# Nanobody mutants against ribosomal protein uL4

The target was the bacterial large ribosomal subunit protein uL4.

Target sequence: MPKVTLFNIAGEQIGEIELSDDVFGVEVRPDIMHRAVVNYLANQRQGTANTLTRAEVAGGGRKPWRQKGTGRARHGSIRSPLWRKGGVIFGPKPRSFKSTMPKKLKRLALKSALSAKVVENELIVIDSLSMEAPKTKEMVSILKNLNADKKSLIVIAAKDENVEKSARNLPSVKTTYVNTLNTYDILNHDNLIMTKEAAELVEEVYAG

Starting nanobody, numbered sequentially along the chain: EVQLVESGGGLVQAGGSLRLSCVASGISFSTYMMAWYRQPPGNERDWVATIIRKHLWYADSVKGRFTVSRDNAKNTLYLQMNSLEPEDTATYYCWDIKRNIWGQGTLVTVSS

Computed backbone of the complex, before any changes:
């Protein structure tokens, strides 16, 4: 059972919290985490393509991308794809990871990422984080008190505009909440900062 | 605009070593999210290794034999391959995961 120190926003050690083995103590699976990151980024690119495709679909609801202008039909043509305009076609893409990753594997990847953060001593749990108004200087002070001046992901239990706005102008800080937490963000930050409430909710959501 | 060029492939006897390089060119480059893949002859492309920030991950088939490192000053990612086996014969590609950019590949042939 992973045990971590509980801090307050002043950086004082105010206790110790025991985390669930099922969420924060699972075997770290690098292959699954790799797939989750690739899947996340591929879906973000598809979202951009979906914007273009949505404009086409709005024009008729048909299959607007008959691939006539996209070049996909030309890949299997009798003309050599290696000599296409603008140069050589570079190596094959990885197997498609888009939208094919099962939910159970995505959950395992997230638990693996959380567990890796615990093992690496990169998880910081604080008792609470609340701000009466958005103040970037206060957020910087809190992060300094926690020795979290590297790239940091802050996880709160539910959306909090003051916390989000306090971090918005800090390029090394991202805020998220339990319902939007994902494997890519966890791995793309040096520090993972969670409120106690957020950690407990993560354990409830990802148990099993 | 950003290009990746692999080099260092070649013919090597089983048990031997090679070091592959992947040189990146472009403006404001970081090698924090990179991967190595390989495509054996007649087969699909397989994951070899990943680097995300300070974390290094390896496929089970290469763990303990292959090592990824990087030199950010040279915009270069390395794959050190030791104790090579004939099953390691493949075209090796580096991949910038975030930008979705692949290199041309470098062929590694391991003879028995």
């Amino acid at each position: 059972m992973p045990k971590v120190t509980l801090f307050n926003i002043a950086g004082e050690q105010i206790g110790e919290i025991e985390l669930s083995d099922d969420v924060f103590g699972v075997e770290v699976r690098p292959d699954i985490m790799h797939r989750a990151v690739v899947n996340y980024l591929a879906n973000q690119r598809q979202g951009t393509a979906n914007t273009l495709t949505r404009a086409e679909v709005a024009g008729g609801g048909r299959k607007p991308w008959r691939q006539k202008g996209t070049g996909r039909a030309r890949h299997g043509s009798i003309r050599s794809p290696l000599w296409r305009k603008g140069g050589v076609i570079f190596g094959p893409k990885p197997r498609s990871f888009k939208s094919t990753m099962p939910k159970k594997l995505k959950r395992l990847a997230l638990k693996s990422a959380l567990s890796a953060k615990v093992v690496e001593n990169e998880l910081i749990v604080i008792d609470s984080l609340s701000m009466e108004a958005p103040k970037t200087k206060e957020m910087v002070s809190i992060l300094k008190n926690l020795n979290a001046d590297k790239k940091s992901l802050i996880v709160i239990a539910a959306k909090d505009e003051n916390v989000e706005k306090s971090a918005r102008n800090l390029p090394s800080v991202k805020t998220t909440y339990v319902n939007t937490l994902n494997t890519y963000d966890i791995l793309n930050h040096d520090n993972l900062i969670m409120t106690k409430e957020a950690a407990e909710l993560v354990e409830e959501v990802y148990a099993g | 605009e950003v290009q990746l060029v692999e080099s260092g492939g070649g013919l090597v006897q089983a048990g031997g070593s090679l070091r592959l390089s992947c040189v990146a060119s472009g403006i404001s480059f970081s090698t924090y999210m990179m991967a190595w893949y390989r495509q054996p002859p007649g087969n699909e492309r397989d994951w070899v290794a990943t680097i995300i920030r300070k974390h290094l991950w390896y496929a089970d088939s290469v763990k303990g034999r292959f090592t990824v490192s990087r030199d950010n000053a040279k915009n270069t990612l390395y794959l050190q391959m030791n104790s090579l086996e004939p099953e390691d014969t493949a075209t090796y590609y580096c991949w910038d995961i975030k930008r979705n950019i692949w290199g041309q590949g470098t062929l590694v042939t391991v003879s028995s």

Every structure and binding outcome described here was predicted by computation rather than measured.

## K98T

K98T, in the binder's CDR3, weakened predicted binding relative to the starting design, which remained the baseline. The lysine had formed a backbone hydrogen bond with target R45. The threonine only grazed target L41 and Y184, and the binder shifted. Losing the hydrogen bond may have contributed in this setting.

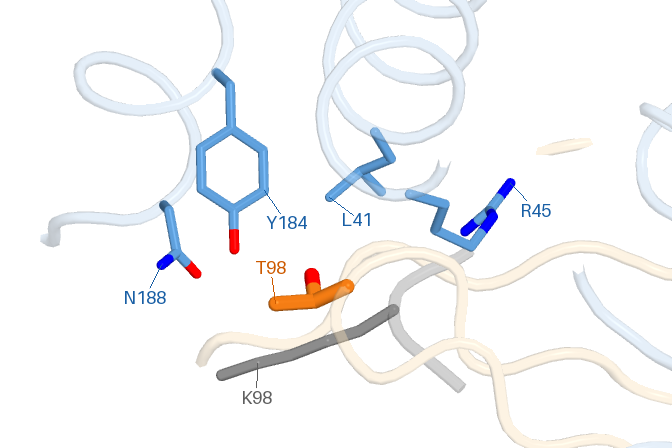
K98T with target L41, R45, Y184 and N188; close-ups show the old side chain in gray, the new one in orange and target residues in blue. These views use one predicted model apiece and draw its polar contacts as dashes; the text counts only contacts that most of the models share.

## R53I

Predicted affinity was lower with R53I in CDR2, and the mutation was dropped. The arginine had formed a salt bridge with target D190 and rested against N188, H189 and the like-charged K151. Isoleucine kept only the N188 contact. The binder moved, letting its K54 pair with target D190 and its H55 touch target L187, but these gains apparently did not compensate.

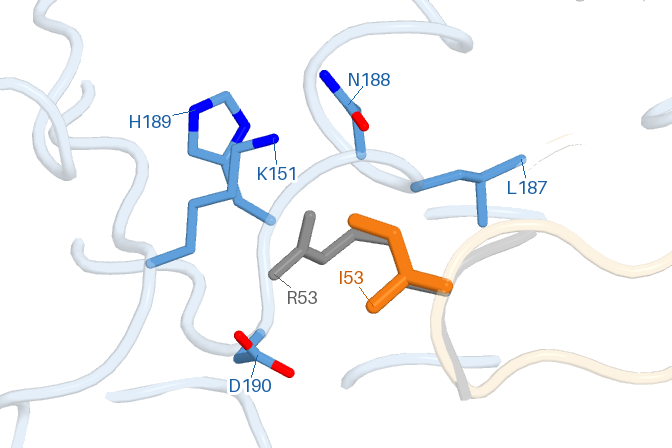
R53I with target K151, L187, N188, H189 and D190, the old binder overlaid on the new pose.

## R53Q

R53Q had a strongly negative predicted effect and was discarded. Glutamine is polar but uncharged, so it cannot reproduce the salt bridge to target D190. However, the mutant could not be placed reliably on the target, leaving no contacts to explain the size of the loss.

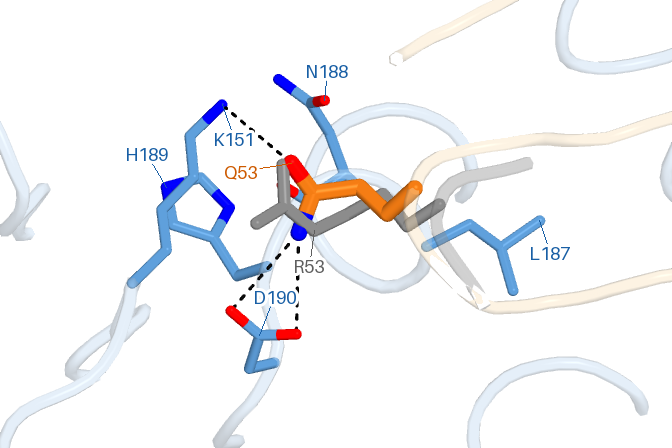
R53Q with target K151, L187, N188, H189 and D190.

## N100D

N100D, in CDR3, left predicted binding essentially unchanged and was not kept. Aspartate lay against target R45 as asparagine had, and its negative charge produced no salt bridge with that arginine.

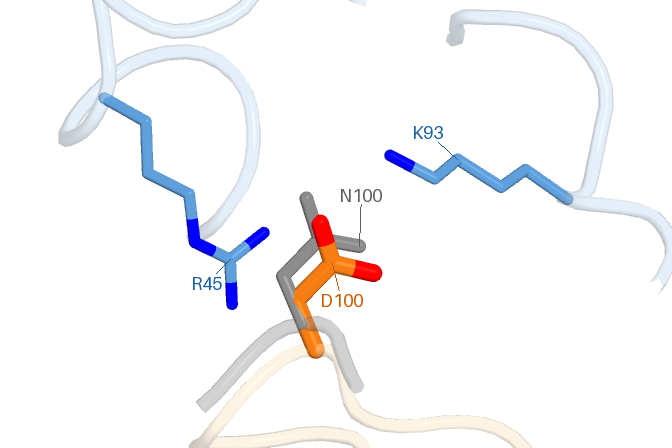
N100D with target R45 and K93.

## K98R

With K98R, predicted affinity matched the baseline, so the lysine stayed. The backbone hydrogen bond to target R45 disappeared, and the arginine approached the like-charged target K151, while binder W102 gained a contact with target G91. The hydrogen bond alone therefore seemed insufficient to explain the K98T result.

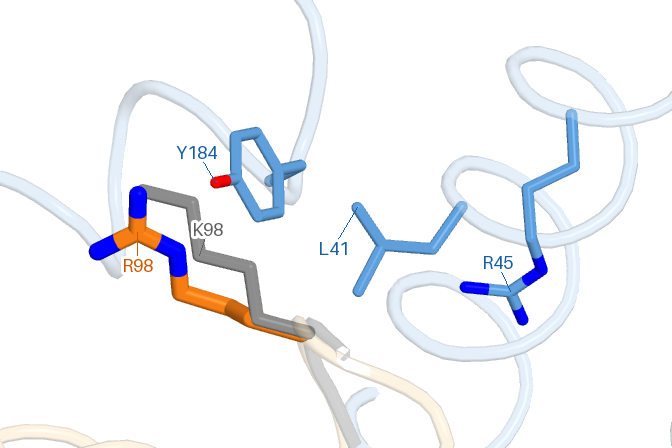
K98R with target L41, R45 and Y184.

## M33R

Predicted binding was much weaker with M33R in the binder's CDR1, and methionine was retained. It had packed against target Y184 and N188, whereas arginine touched only Y184, adding a hydrogen bond to it.

The binder repositioned and gained several contacts, including a salt bridge from its K54 to target E120. However, binder Y37 lost its hydrogen bond to target H34, binder W47 left target D31, and binder W95 left target V38. The long, charged side chain probably pulled the framework and CDR3 out of their fit with this helix.

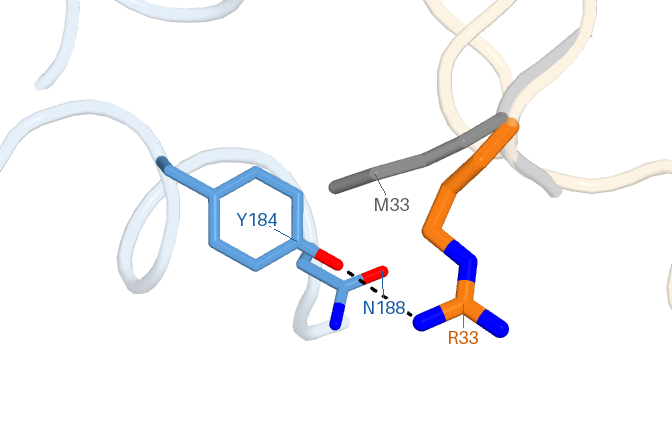
M33R with target Y184 and N188, the old binder overlaid on the new pose.

## N100Y

The predicted effect of N100Y was neutral, and it was not adopted. The tyrosine exchanged asparagine's contact with target R45 for one with target F97. Together with N100D, this suggested a tolerant position.

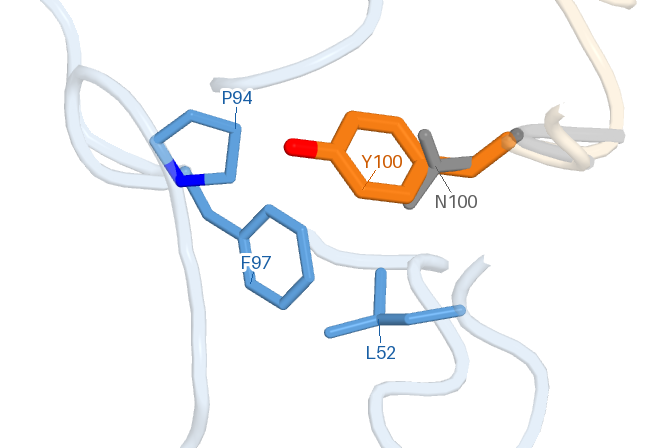
N100Y with target L52, P94 and F97, the old binder overlaid on the new pose.

## H55K

H55K, in CDR2, made predicted binding much stronger and became the baseline. Histidine had simply rested against target E120. Lysine kept that contact and formed salt bridges with both E120 and E122. The binder also shifted, bringing its I97 onto target V38. Lysine is longer than histidine and reliably positive at neutral pH, which probably suited this pair of acidic residues.

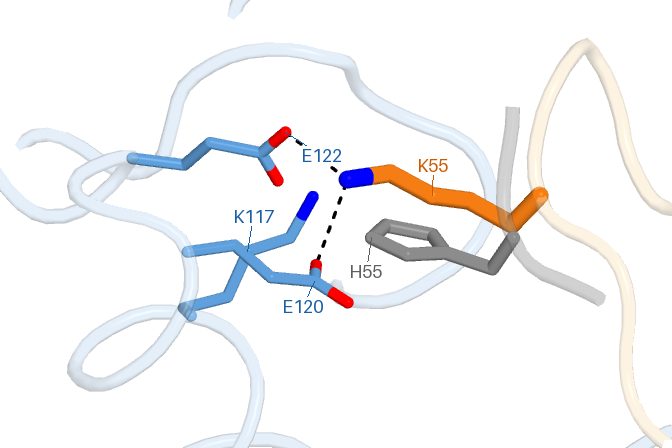
H55K with target K117, E120 and E122.

## W57L

Adding W57L, also in CDR2, raised predicted affinity, and H55K + W57L became the baseline. Tryptophan had covered target P30, M33, H34 and L187, and leucine kept the first three.

In the adjusted pose, binder W47 gained a hydrogen bond to target H34, and binder I52 gained contacts with target L187 and N188. Packing was lost between binder M33 and target N188, and between binder K55 and target E120, although the K55 salt bridges persisted. The smaller side chain may have let its neighbors settle more closely while still covering the largely nonpolar patch.

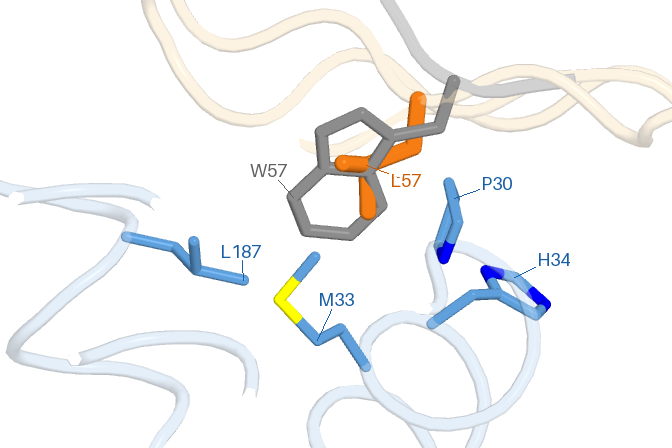
W57L with target P30, M33, H34 and L187.

## L57D

Predicted affinity fell sharply with L57D, so leucine stayed. No dependable binding geometry emerged for this mutant. A plausible cause was that aspartate replaced hydrophobic packing on target P30, M33 and H34 with a charge that is costly to bury, close to the acidic target D31.

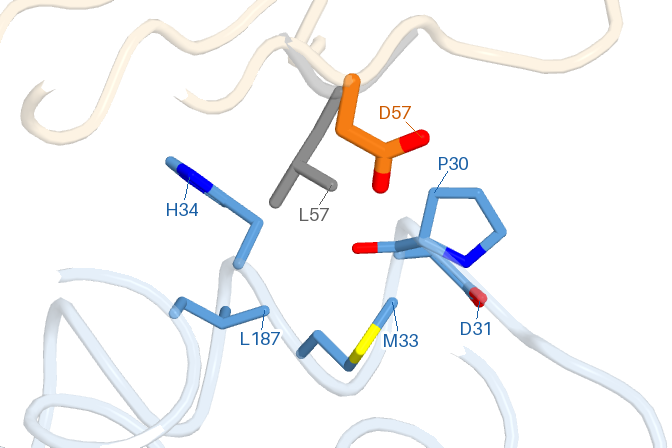
L57D with target P30, D31, M33, H34 and L187, the mutant overlaid on the earlier design's pose.

## R53G

R53G made no appreciable difference to predicted binding and was not carried forward. Removing the side chain eliminated the salt bridge to target D190 and the contact with the like-charged K151, leaving only a slight touch on N188. The binder shifted, and its I52 reached target Y184.

The arginine's salt bridge thus appeared dispensable on this baseline. The contacts did not establish whether glycine's flexibility or the changed baseline accounted for the contrast with R53I and R53Q.

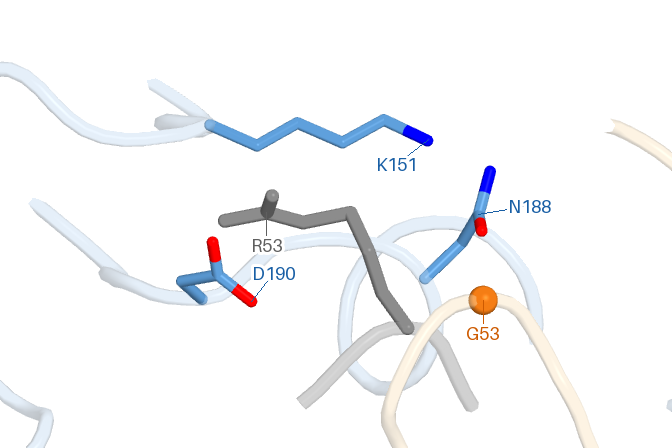
R53G with target K151, N188 and D190.

## K55R

Predicted affinity held steady with K55R, and lysine was kept. Both residues formed salt bridges with target E120 and E122, packed against L187 and lay near the positive K117. As the pose changed, binder M33 replaced binder I52 against target N188, and binder K54 lost a salt bridge to target D190. Either long, positive side chain seemed to serve at position 55.

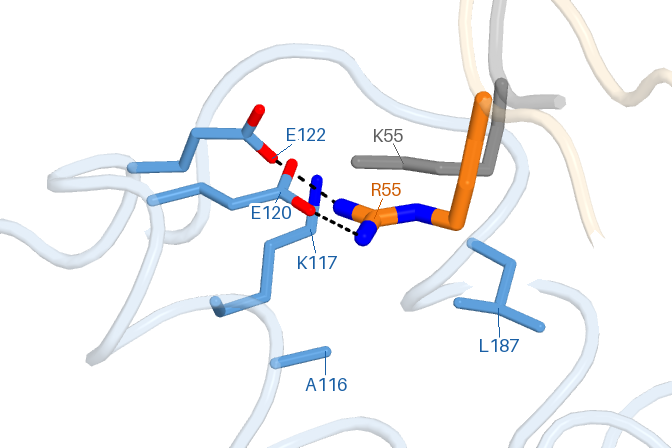
K55R with target A116, K117, E120, E122 and L187.

## L57I

L57I had a negative predicted effect and was set aside. Isoleucine still touched target M33 and H34 but lost P30. The binder moved, forming a salt bridge from its E44 to target R95, while its R45 packed against target P92 and hydrogen-bonded to that residue's backbone. Isoleucine matches leucine in size but branches nearer the main chain, so shape probably mattered alongside hydrophobicity.

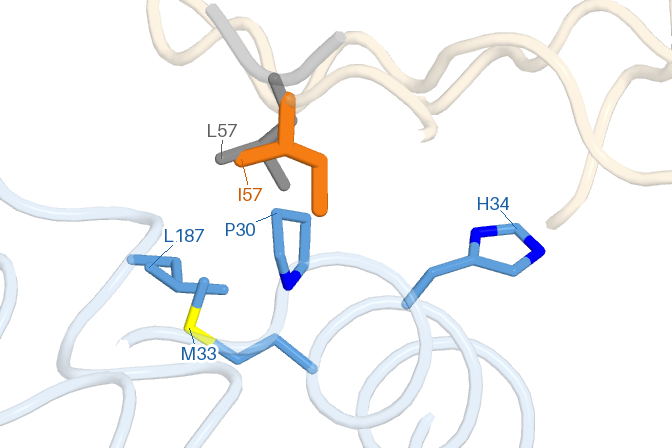
L57I with target P30, M33, H34 and L187.

## K98T on the H55K + W57L baseline

On this baseline, K98T left predicted binding about the same and was not adopted. Here the lysine only brushed target L41 and R45, and it was threonine that formed the backbone hydrogen bond to R45. The pose shifted, and binder K54 lost its salt bridge to target D190. The effect of this mutation apparently depended on the rest of the interface.

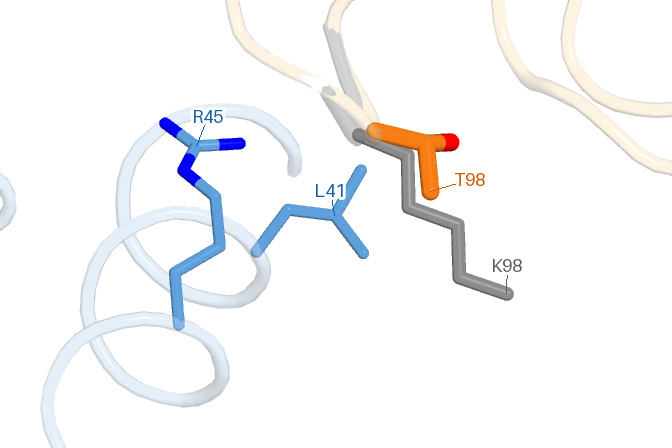
K98T with target L41 and R45, the old binder overlaid on the new pose.

## T50I

T50I, in CDR2, greatly weakened predicted binding and was rejected. Threonine had hydrogen-bonded to target H34, which isoleucine, lacking a hydroxyl, could only pack against. The binder shifted, its W47 lost a hydrogen bond to H34, and its Y37 and L57 stopped packing on that residue. New contacts arose with target G91 and P92, and binder K54 approached the like-charged target K150. A small polar side chain at position 50 appeared to support the whole cluster around target H34.

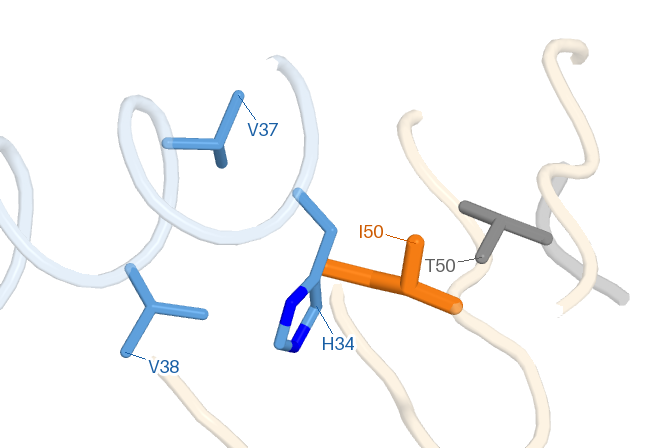
T50I with target H34, V37 and V38.

## Final design

The best design was H55K + W57L, with a confidently modelled interface and much higher predicted affinity than the starting nanobody.

Final sequence: EVQLVESGGGLVQAGGSLRLSCVASGISFSTYMMAWYRQPPGNERDWVATIIRKKLLYADSVKGRFTVSRDNAKNTLYLQMNSLEPEDTATYYCWDIKRNIWGQGTLVTVSS

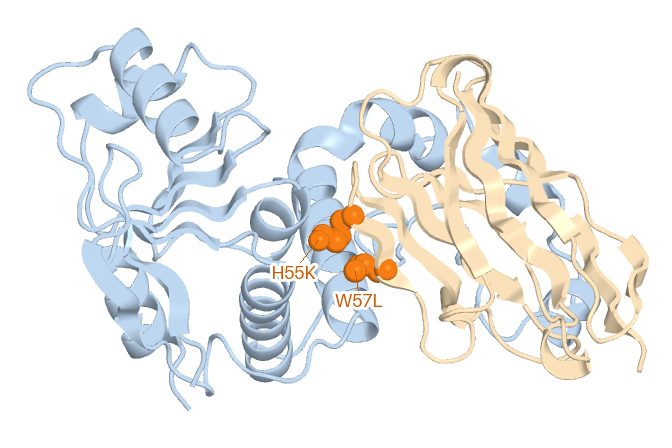
The final complex, with the target in pale blue, the binder in pale orange and the side chains changed by H55K + W57L as orange spheres.

## What the predictions favored

The predictions favored a hydrogen-bonding cluster around target H34, supplied by binder Y37, W47 and the small, polar T50. They also favored lysine or arginine at binder position 55, facing target E120 and E122. At binder position 57, leucine suited the patch of target P30, M33 and H34 better than tryptophan or isoleucine.

The uncharged binder M33 was preferred to arginine beside target Y184. Binder I52, W95 and I97 added hydrophobic packing on target V37, V38, L41 and L187, although they were never varied. Binder positions 98 and 100 offered no predicted gain.

The mutations to avoid were chiefly T50I, M33R and L57D, along with R53Q and R53I, which were tested only in the starting design. New salt bridges or hydrogen bonds did not rescue predicted binding when the contacts around target H34 and P30 were disrupted.